# Designing a nanobody against a DUF2489 domain-containing protein

Target, from Comamonadaceae: MHGVDETLRLETKNAVVNTARDLAHRRTPFIEGIRLLAALRFSDSRLENDPDFMLFVAIASETDHHPSPEVRKHCSQAWLEKCDSEALALHEEHLRLVRLACDRLIERFS

Starting nanobody, numbered sequentially along the chain: QVQLVESGGGLVQAGGSLRLSCAASGSIDDFINMGWYRQAPGKQRELVAAITVFGFIYYADSVKGRFTLSRDNAKNTVYLQMNSLKPEDTAVYYCNVRGERDYWGQGTQVTVSS

Here is the predicted structure of the unmutated complex.
Amino acid sequence: MHGVDETLRLETKNAVVNTARDLAHRRTPFIEGIRLLAALRFSDSRLENDPDFMLFVAIASETDHHPSPEVRKHCSQAWLEKCDSEALALHEEHLRLVRLACDRLIERFS
Amino acid sequence: QVQLVESGGGLVQAGGSLRLSCAASGSIDDFINMGWYRQAPGKQRELVAAITVFGFIYYADSVKGRFTLSRDNAKNTVYLQMNSLKPEDTAVYYCNVRGERDYWGQGTQVTVSS
């Protein structure tokens, strides 16, 4: 009951809750928070096709052309402004739904 | 308060088709996805297909290419078109809406005979 799997499950649980809280309260860049939540599905095989993560997967897929923080150093200013404008618009348009999806994760994994 | 009403289940020969529908009665608050689960005797309930409010659709590998999920936003209704049905598709199919709370239908039986 206290093996490596249980430690990884607890770490995944904490990461999901903390990331969802940061995203819901706008304490993390939108796309970075979305991508982290979508990626946390792979820390536990039972989460890979979990429907409570689907919204984050969908947004990550729609924004897969957005640069990571490391890649941003190599992008034109015009491209960065376009991507950042798209991210802001997407976040504002879906603020309630993103918050709802985050709240479901927080409730479930707390 | 939302109630989900499934219809369209029944008995069909292998290779046949059925169309399931799920209509919400009452007001639907915000939700993140709607979809279908199924449960065969002696097995755990499994996700079959779900659609987000953005139109992103997931299908279980076992049904991909044979089943099509669609949604009529005007009626708050989801449909599951099930083609090329196999005996292993036999199950009770449940509609689900994921919002602040989970809503489940009562289930509709699908039986595929060989």

All structures and binding outcomes here are computed, and none has been tested experimentally.

## 1. How does I32->Y + N33->W + F56->M + R98->N compare with the starting design, the first reference?

Prediction: It comes out behind. In CDR1, W33 trades a hydrogen bond to the target's P51 backbone for packing, and Y32 loses target L100. In CDR2, M56 gives up the ring's packing on target V57 and A58. In CDR3, N98 hydrogen-bonds to target R104 but forfeits a salt bridge with D52. The pose shifts, possibly to accommodate the bulkier CDR1.

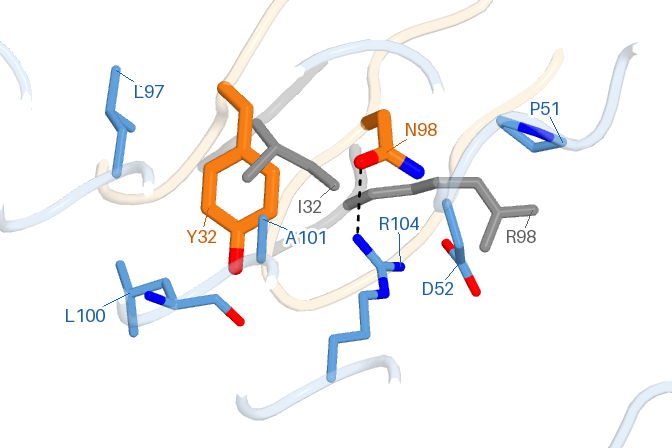
I32->Y and R98->N (old side chains gray, new orange) with target P51, D52, L97 and R104 (blue). The close-ups each come from a single predicted structure, whose polar contacts are dashed; the text counts only contacts that most of the models share.

## 2. What does F31->L + N33->M + Y58->W + G99->Y do?

Prediction: Computed binding falls sharply, and no reliable complex emerges. Methionine cannot reproduce N33's side-chain hydrogen bond, while larger rings may crowd the spots where Y58 meets target M54 and G99 meets target R104.

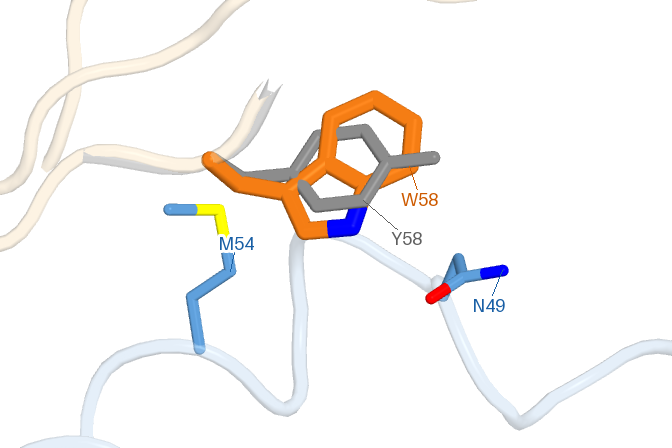
Y58->W overlaid on the reference pose, beside target N49 and M54.

## 3. How does D30->S + F54->V + F56->H + Y58->R fare?

Prediction: A weaker binder is expected. S30 in CDR1 loses the salt bridge to target R96. In CDR2, V54 no longer reaches target L55 or I59, H56 loses target V57, and R58 brings positive charge near target R41. Reduced hydrophobic coverage may contribute.

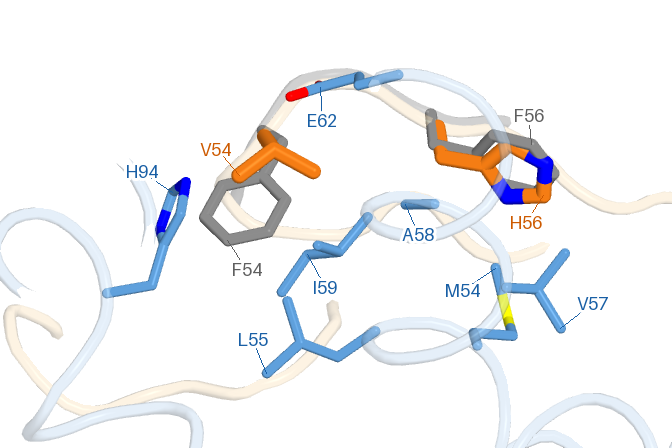
F54->V and F56->H with target L55, V57, A58, I59 and H94.

## 4. What happens with D30->L + D102->W?

Prediction: The variant falls far behind, with its placement uncertain. These CDR1 and CDR3 aspartates pair with target R96 and R104, respectively, and losing both salt bridges together may be too costly.

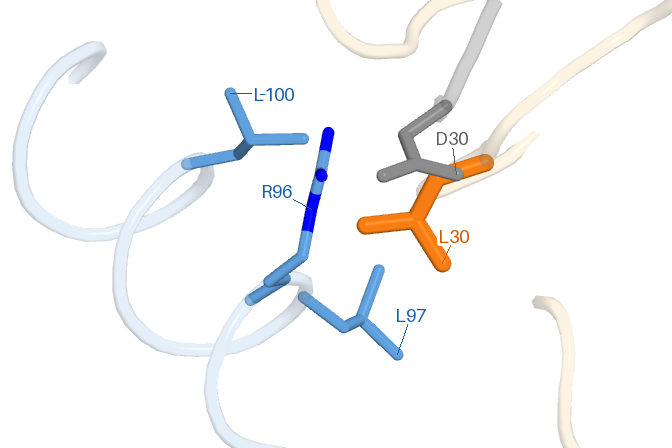
D30->L near target R96, L97 and L100.

## 5. What does F54->I + Y58->F bring to CDR2?

Prediction: Computed binding goes up, making this the reference. I54 keeps target L55 and H94 while exchanging I59 for A58. F58, lacking the hydroxyl, packs on target M54 and V57 instead of N49 and M54. Framework L47 also reaches target M54. The pair seems to suit this largely nonpolar helical surface.

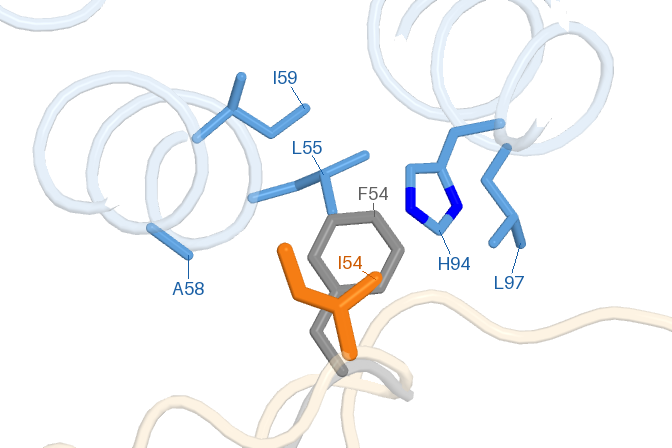
F54->I among target L55, A58, I59 and H94.

## 6. Where does V53->I + D102->A land?

Prediction: It lands far behind, without a dependable pose. Isoleucine adds bulk where CDR2's V53 rests on target L97, and alanine can neither salt-bridge nor hydrogen-bond to target R104. Either could be responsible.

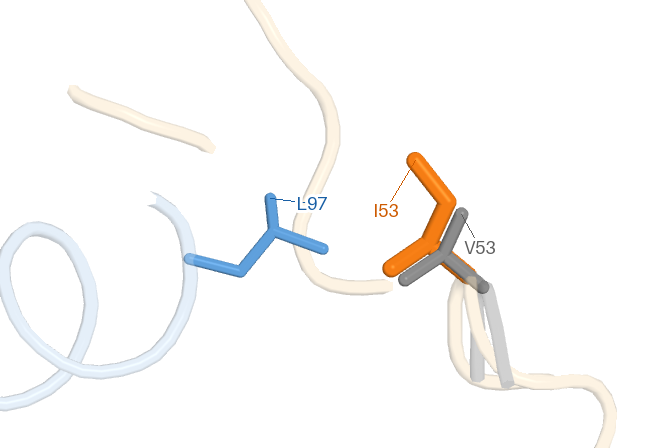
V53->I beside target L97.

## 7. How does F31->T + V53->I + F58->N + E100->V compare?

Prediction: These mutations are predicted to weaken binding. N58 hydrogen-bonds to the target's N49 backbone but loses V57, and L47 leaves target M54. T31 and I53 only graze target L97. V100 in CDR3 packs on target L100, apparently without making up for the thinner CDR2 packing.

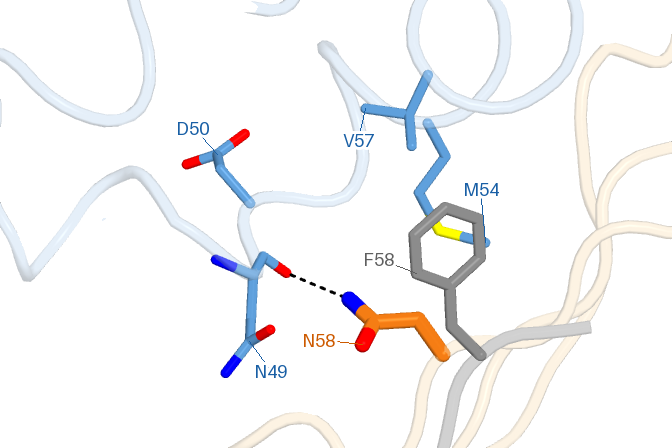
F58->N with target N49, M54 and V57.

## 8. What comes of I54->L + F56->V + G99->V + D102->T?

Prediction: Computed binding is about level, and the reference stays. L54 loses target L55 but gains I59 and E62, while V56 retains only target A58. V99 preserves the backbone hydrogen bond to target R104, and T102 replaces its salt bridge with a hydrogen bond. Gains and losses may cancel.

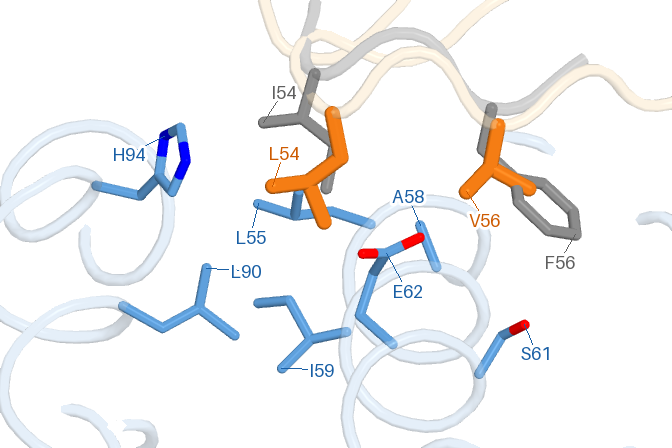
I54->L and F56->V with target L55, A58, I59, S61 and E62.

## 9. How does F56->Y + I57->P + G99->A + E100->A perform?

Prediction: It comes out ahead and becomes the reference. Y56 still packs on target A58 and S61, A99 keeps its backbone bond to target R104, and P57 and A100 contribute little direct contact. R98 gains packing on target R104, while L47 loses target M54. These small changes do not clearly explain the improvement.

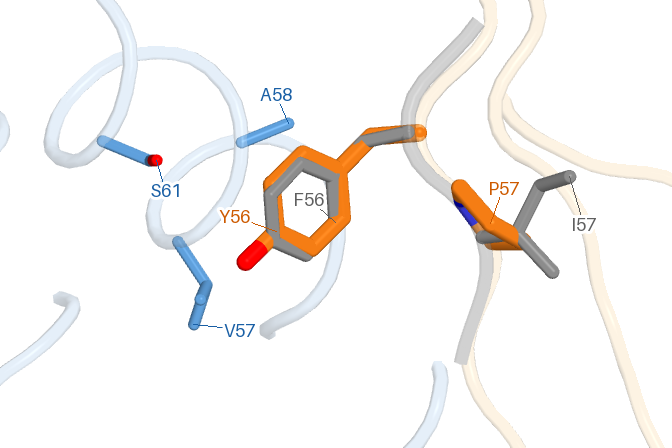
F56->Y and I57->P near target V57, A58 and S61.

## 10. What is the effect of D30->N + R101->W?

Prediction: Computed binding goes down. Neutral N30 offers target R96 a hydrogen bond in place of a salt bridge and packing, plausibly a poorer exchange. In CDR3, W101 only brushes target R104, as the arginine does.

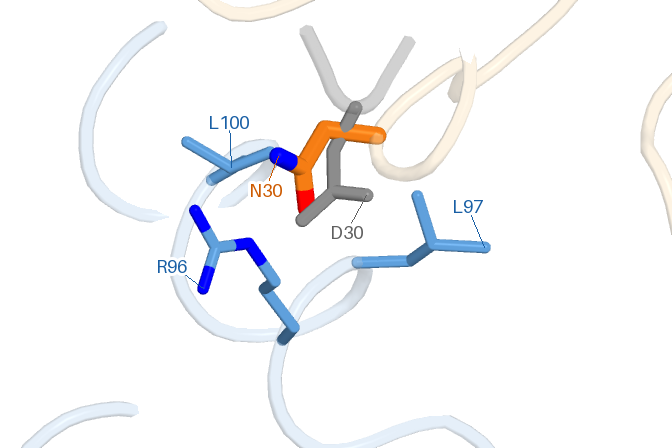
D30->N facing target R96, L97 and L100.

## 11. What follows from D30->E + F31->Y + I54->P + Y56->Q?

Prediction: A much weaker binder is expected. E30 keeps the salt bridge to target R96 and Y31 stays peripheral, which suggests the trouble lies in CDR2. There P54 loses target A58, flexible, polar Q56 finds no stable partner, and F58 leaves target M54.

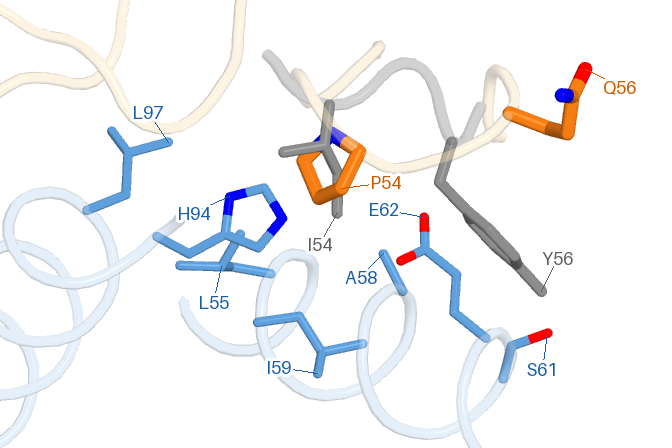
I54->P and Y56->Q with target L55, A58, S61 and H94.

## 12. How does I32->M + I54->K + A99->Y + R101->E turn out?

Prediction: It trails by a wide margin, with no trustworthy binding geometry. Lysine brings charge to a position that packs on target L55, A58 and H94, and tyrosine may again be too large beside target R104. Neither cause is isolated.

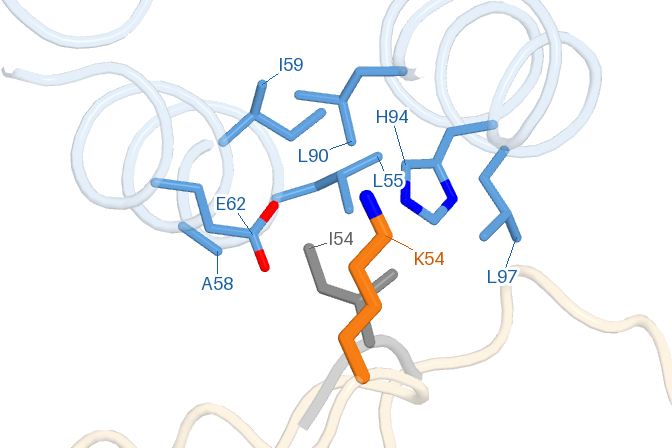
I54->K superposed on the reference pose, near target L55, A58 and H94.

## 13. What does T52->P + I54->S + F58->K + A100->S change?

Prediction: Computed binding drops steeply, and the pose is unresolved. T52 and F58 cover target M54, with I54 on neighboring L55. Proline may distort CDR2, while serine and lysine probably suit this greasy patch poorly.

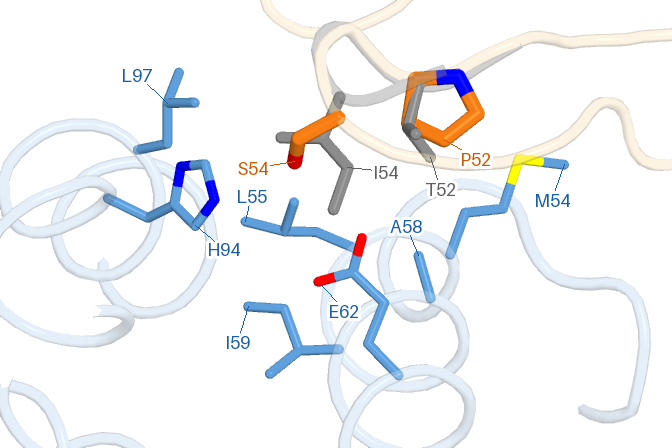
I54->S and T52->P placed on the reference pose, with target M54, L55 and A58.

## 14. Where does T52->S + V53->P + Y56->F + A100->Q stand?

Prediction: The variant comes out behind. P53 still packs on target L97, F56 retains its target partners and adds V57, and Q100 remains marginal. The clearest loss is at S52, which lacks threonine's methyl group and no longer covers target M54.

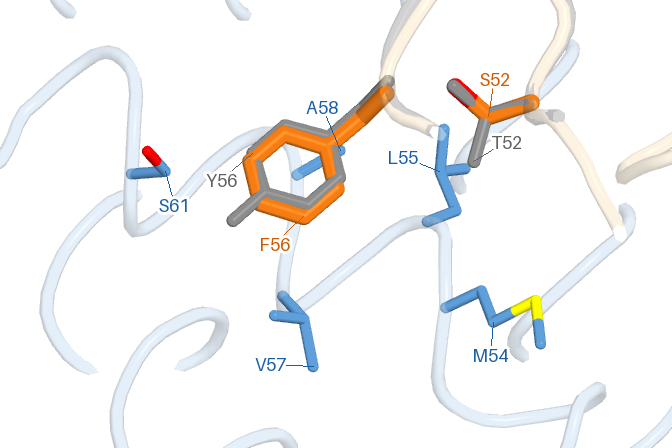
Y56->F and T52->S near target M54, V57, A58 and S61.

## 15. What results from D30->V + F31->Y + I32->L + V53->S?

Prediction: The set is predicted to strengthen binding and becomes the reference. V30 packs on target R96, L97 and L100, while the binder's D29 takes over the R96 salt bridge. L32 exchanges target R104 for L97, keeping L100 and A101. Y31 and S53 make only glancing contact. CDR1 seems to gain hydrophobic coverage without sacrificing charge pairing.

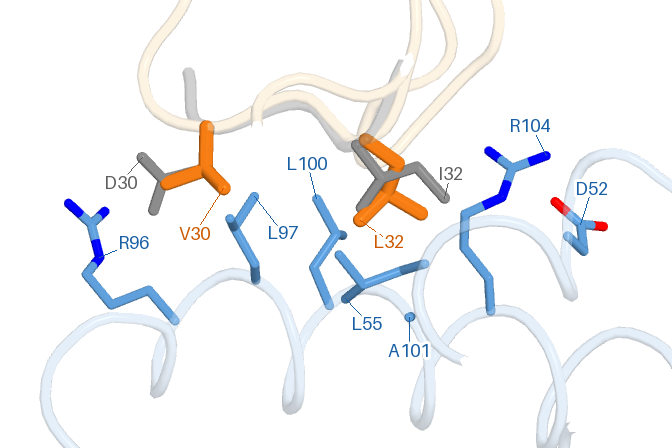
I32->L and D30->V with target R96, L97, L100 and A101.

## 16. How does L32->E + F58->I + A100->Q + D102->T measure up?

Prediction: It is expected to bind far more weakly. E32 gains a salt bridge to target R104 and a hydrogen bond to the A101 backbone, but loses L97 and approaches negatively charged D52. I58 loses target V57, and T102 only hydrogen-bonds to target R104. Charge repulsion and lost packing may outweigh the new bonds.

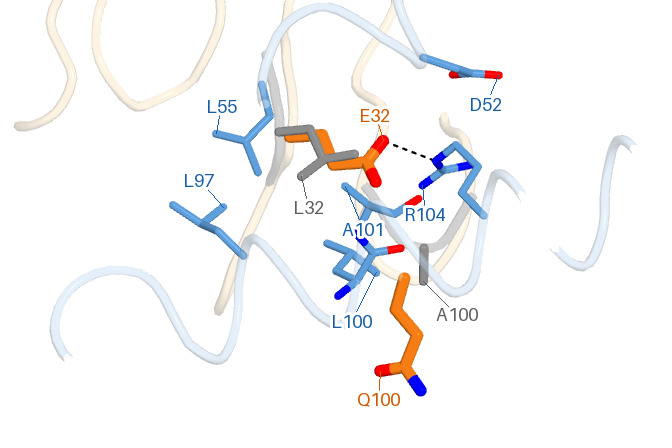
L32->E and A100->Q near target D52, L97, L100 and R104.

## What this target wants from a binder

The best design is variant 15, which also carries the mutations of variants 5 and 9 and is predicted to bind far better than the start.

Final nanobody: QVQLVESGGGLVQAGGSLRLSCAASGSIDVYLNMGWYRQAPGKQRELVAAITSIGYPFYADSVKGRFTLSRDNAKNTVYLQMNSLKPEDTAVYYCNVRAARDYWGQGTQVTVSS

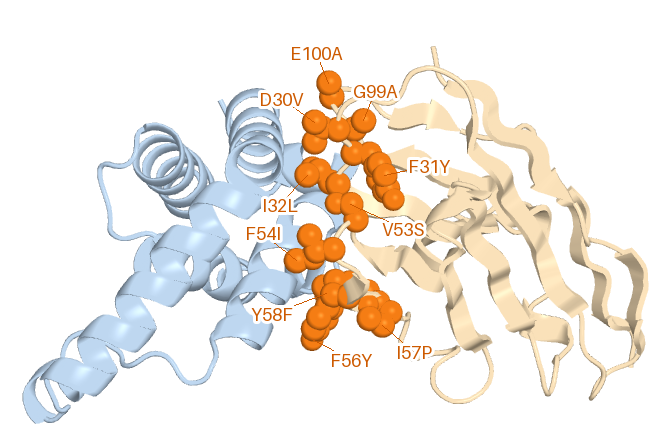
The final complex, with the target pale blue, the binder pale orange and side chains changed from the start as orange spheres.

The predictions favor hydrophobic packing supported by salt bridges. In CDR1, aliphatic V30 and L32 cover the target's L97, L100 and A101, and N33 hydrogen-bonds to its P51 backbone. In CDR2, T52 and F58 cover target M54, helped by A50 and L47. Position 54 suits a sizable hydrophobic side chain against target L55, A58 and H94, and Y56 lies over target V57, A58 and S61.

The favored charge pairs join binder D29, R98 and D102 to target R96, D52 and R104, respectively, though threonine at 102 is tolerated in one combination. Compact A99 bonds to target R104 through its backbone.

The predictions argue against charge at binder position 32, polar or charged residues at 54 and 58, tyrosine at 99, and giving up the salt bridge to target R96. Because every variant combines mutations, each of these preferences remains an inference.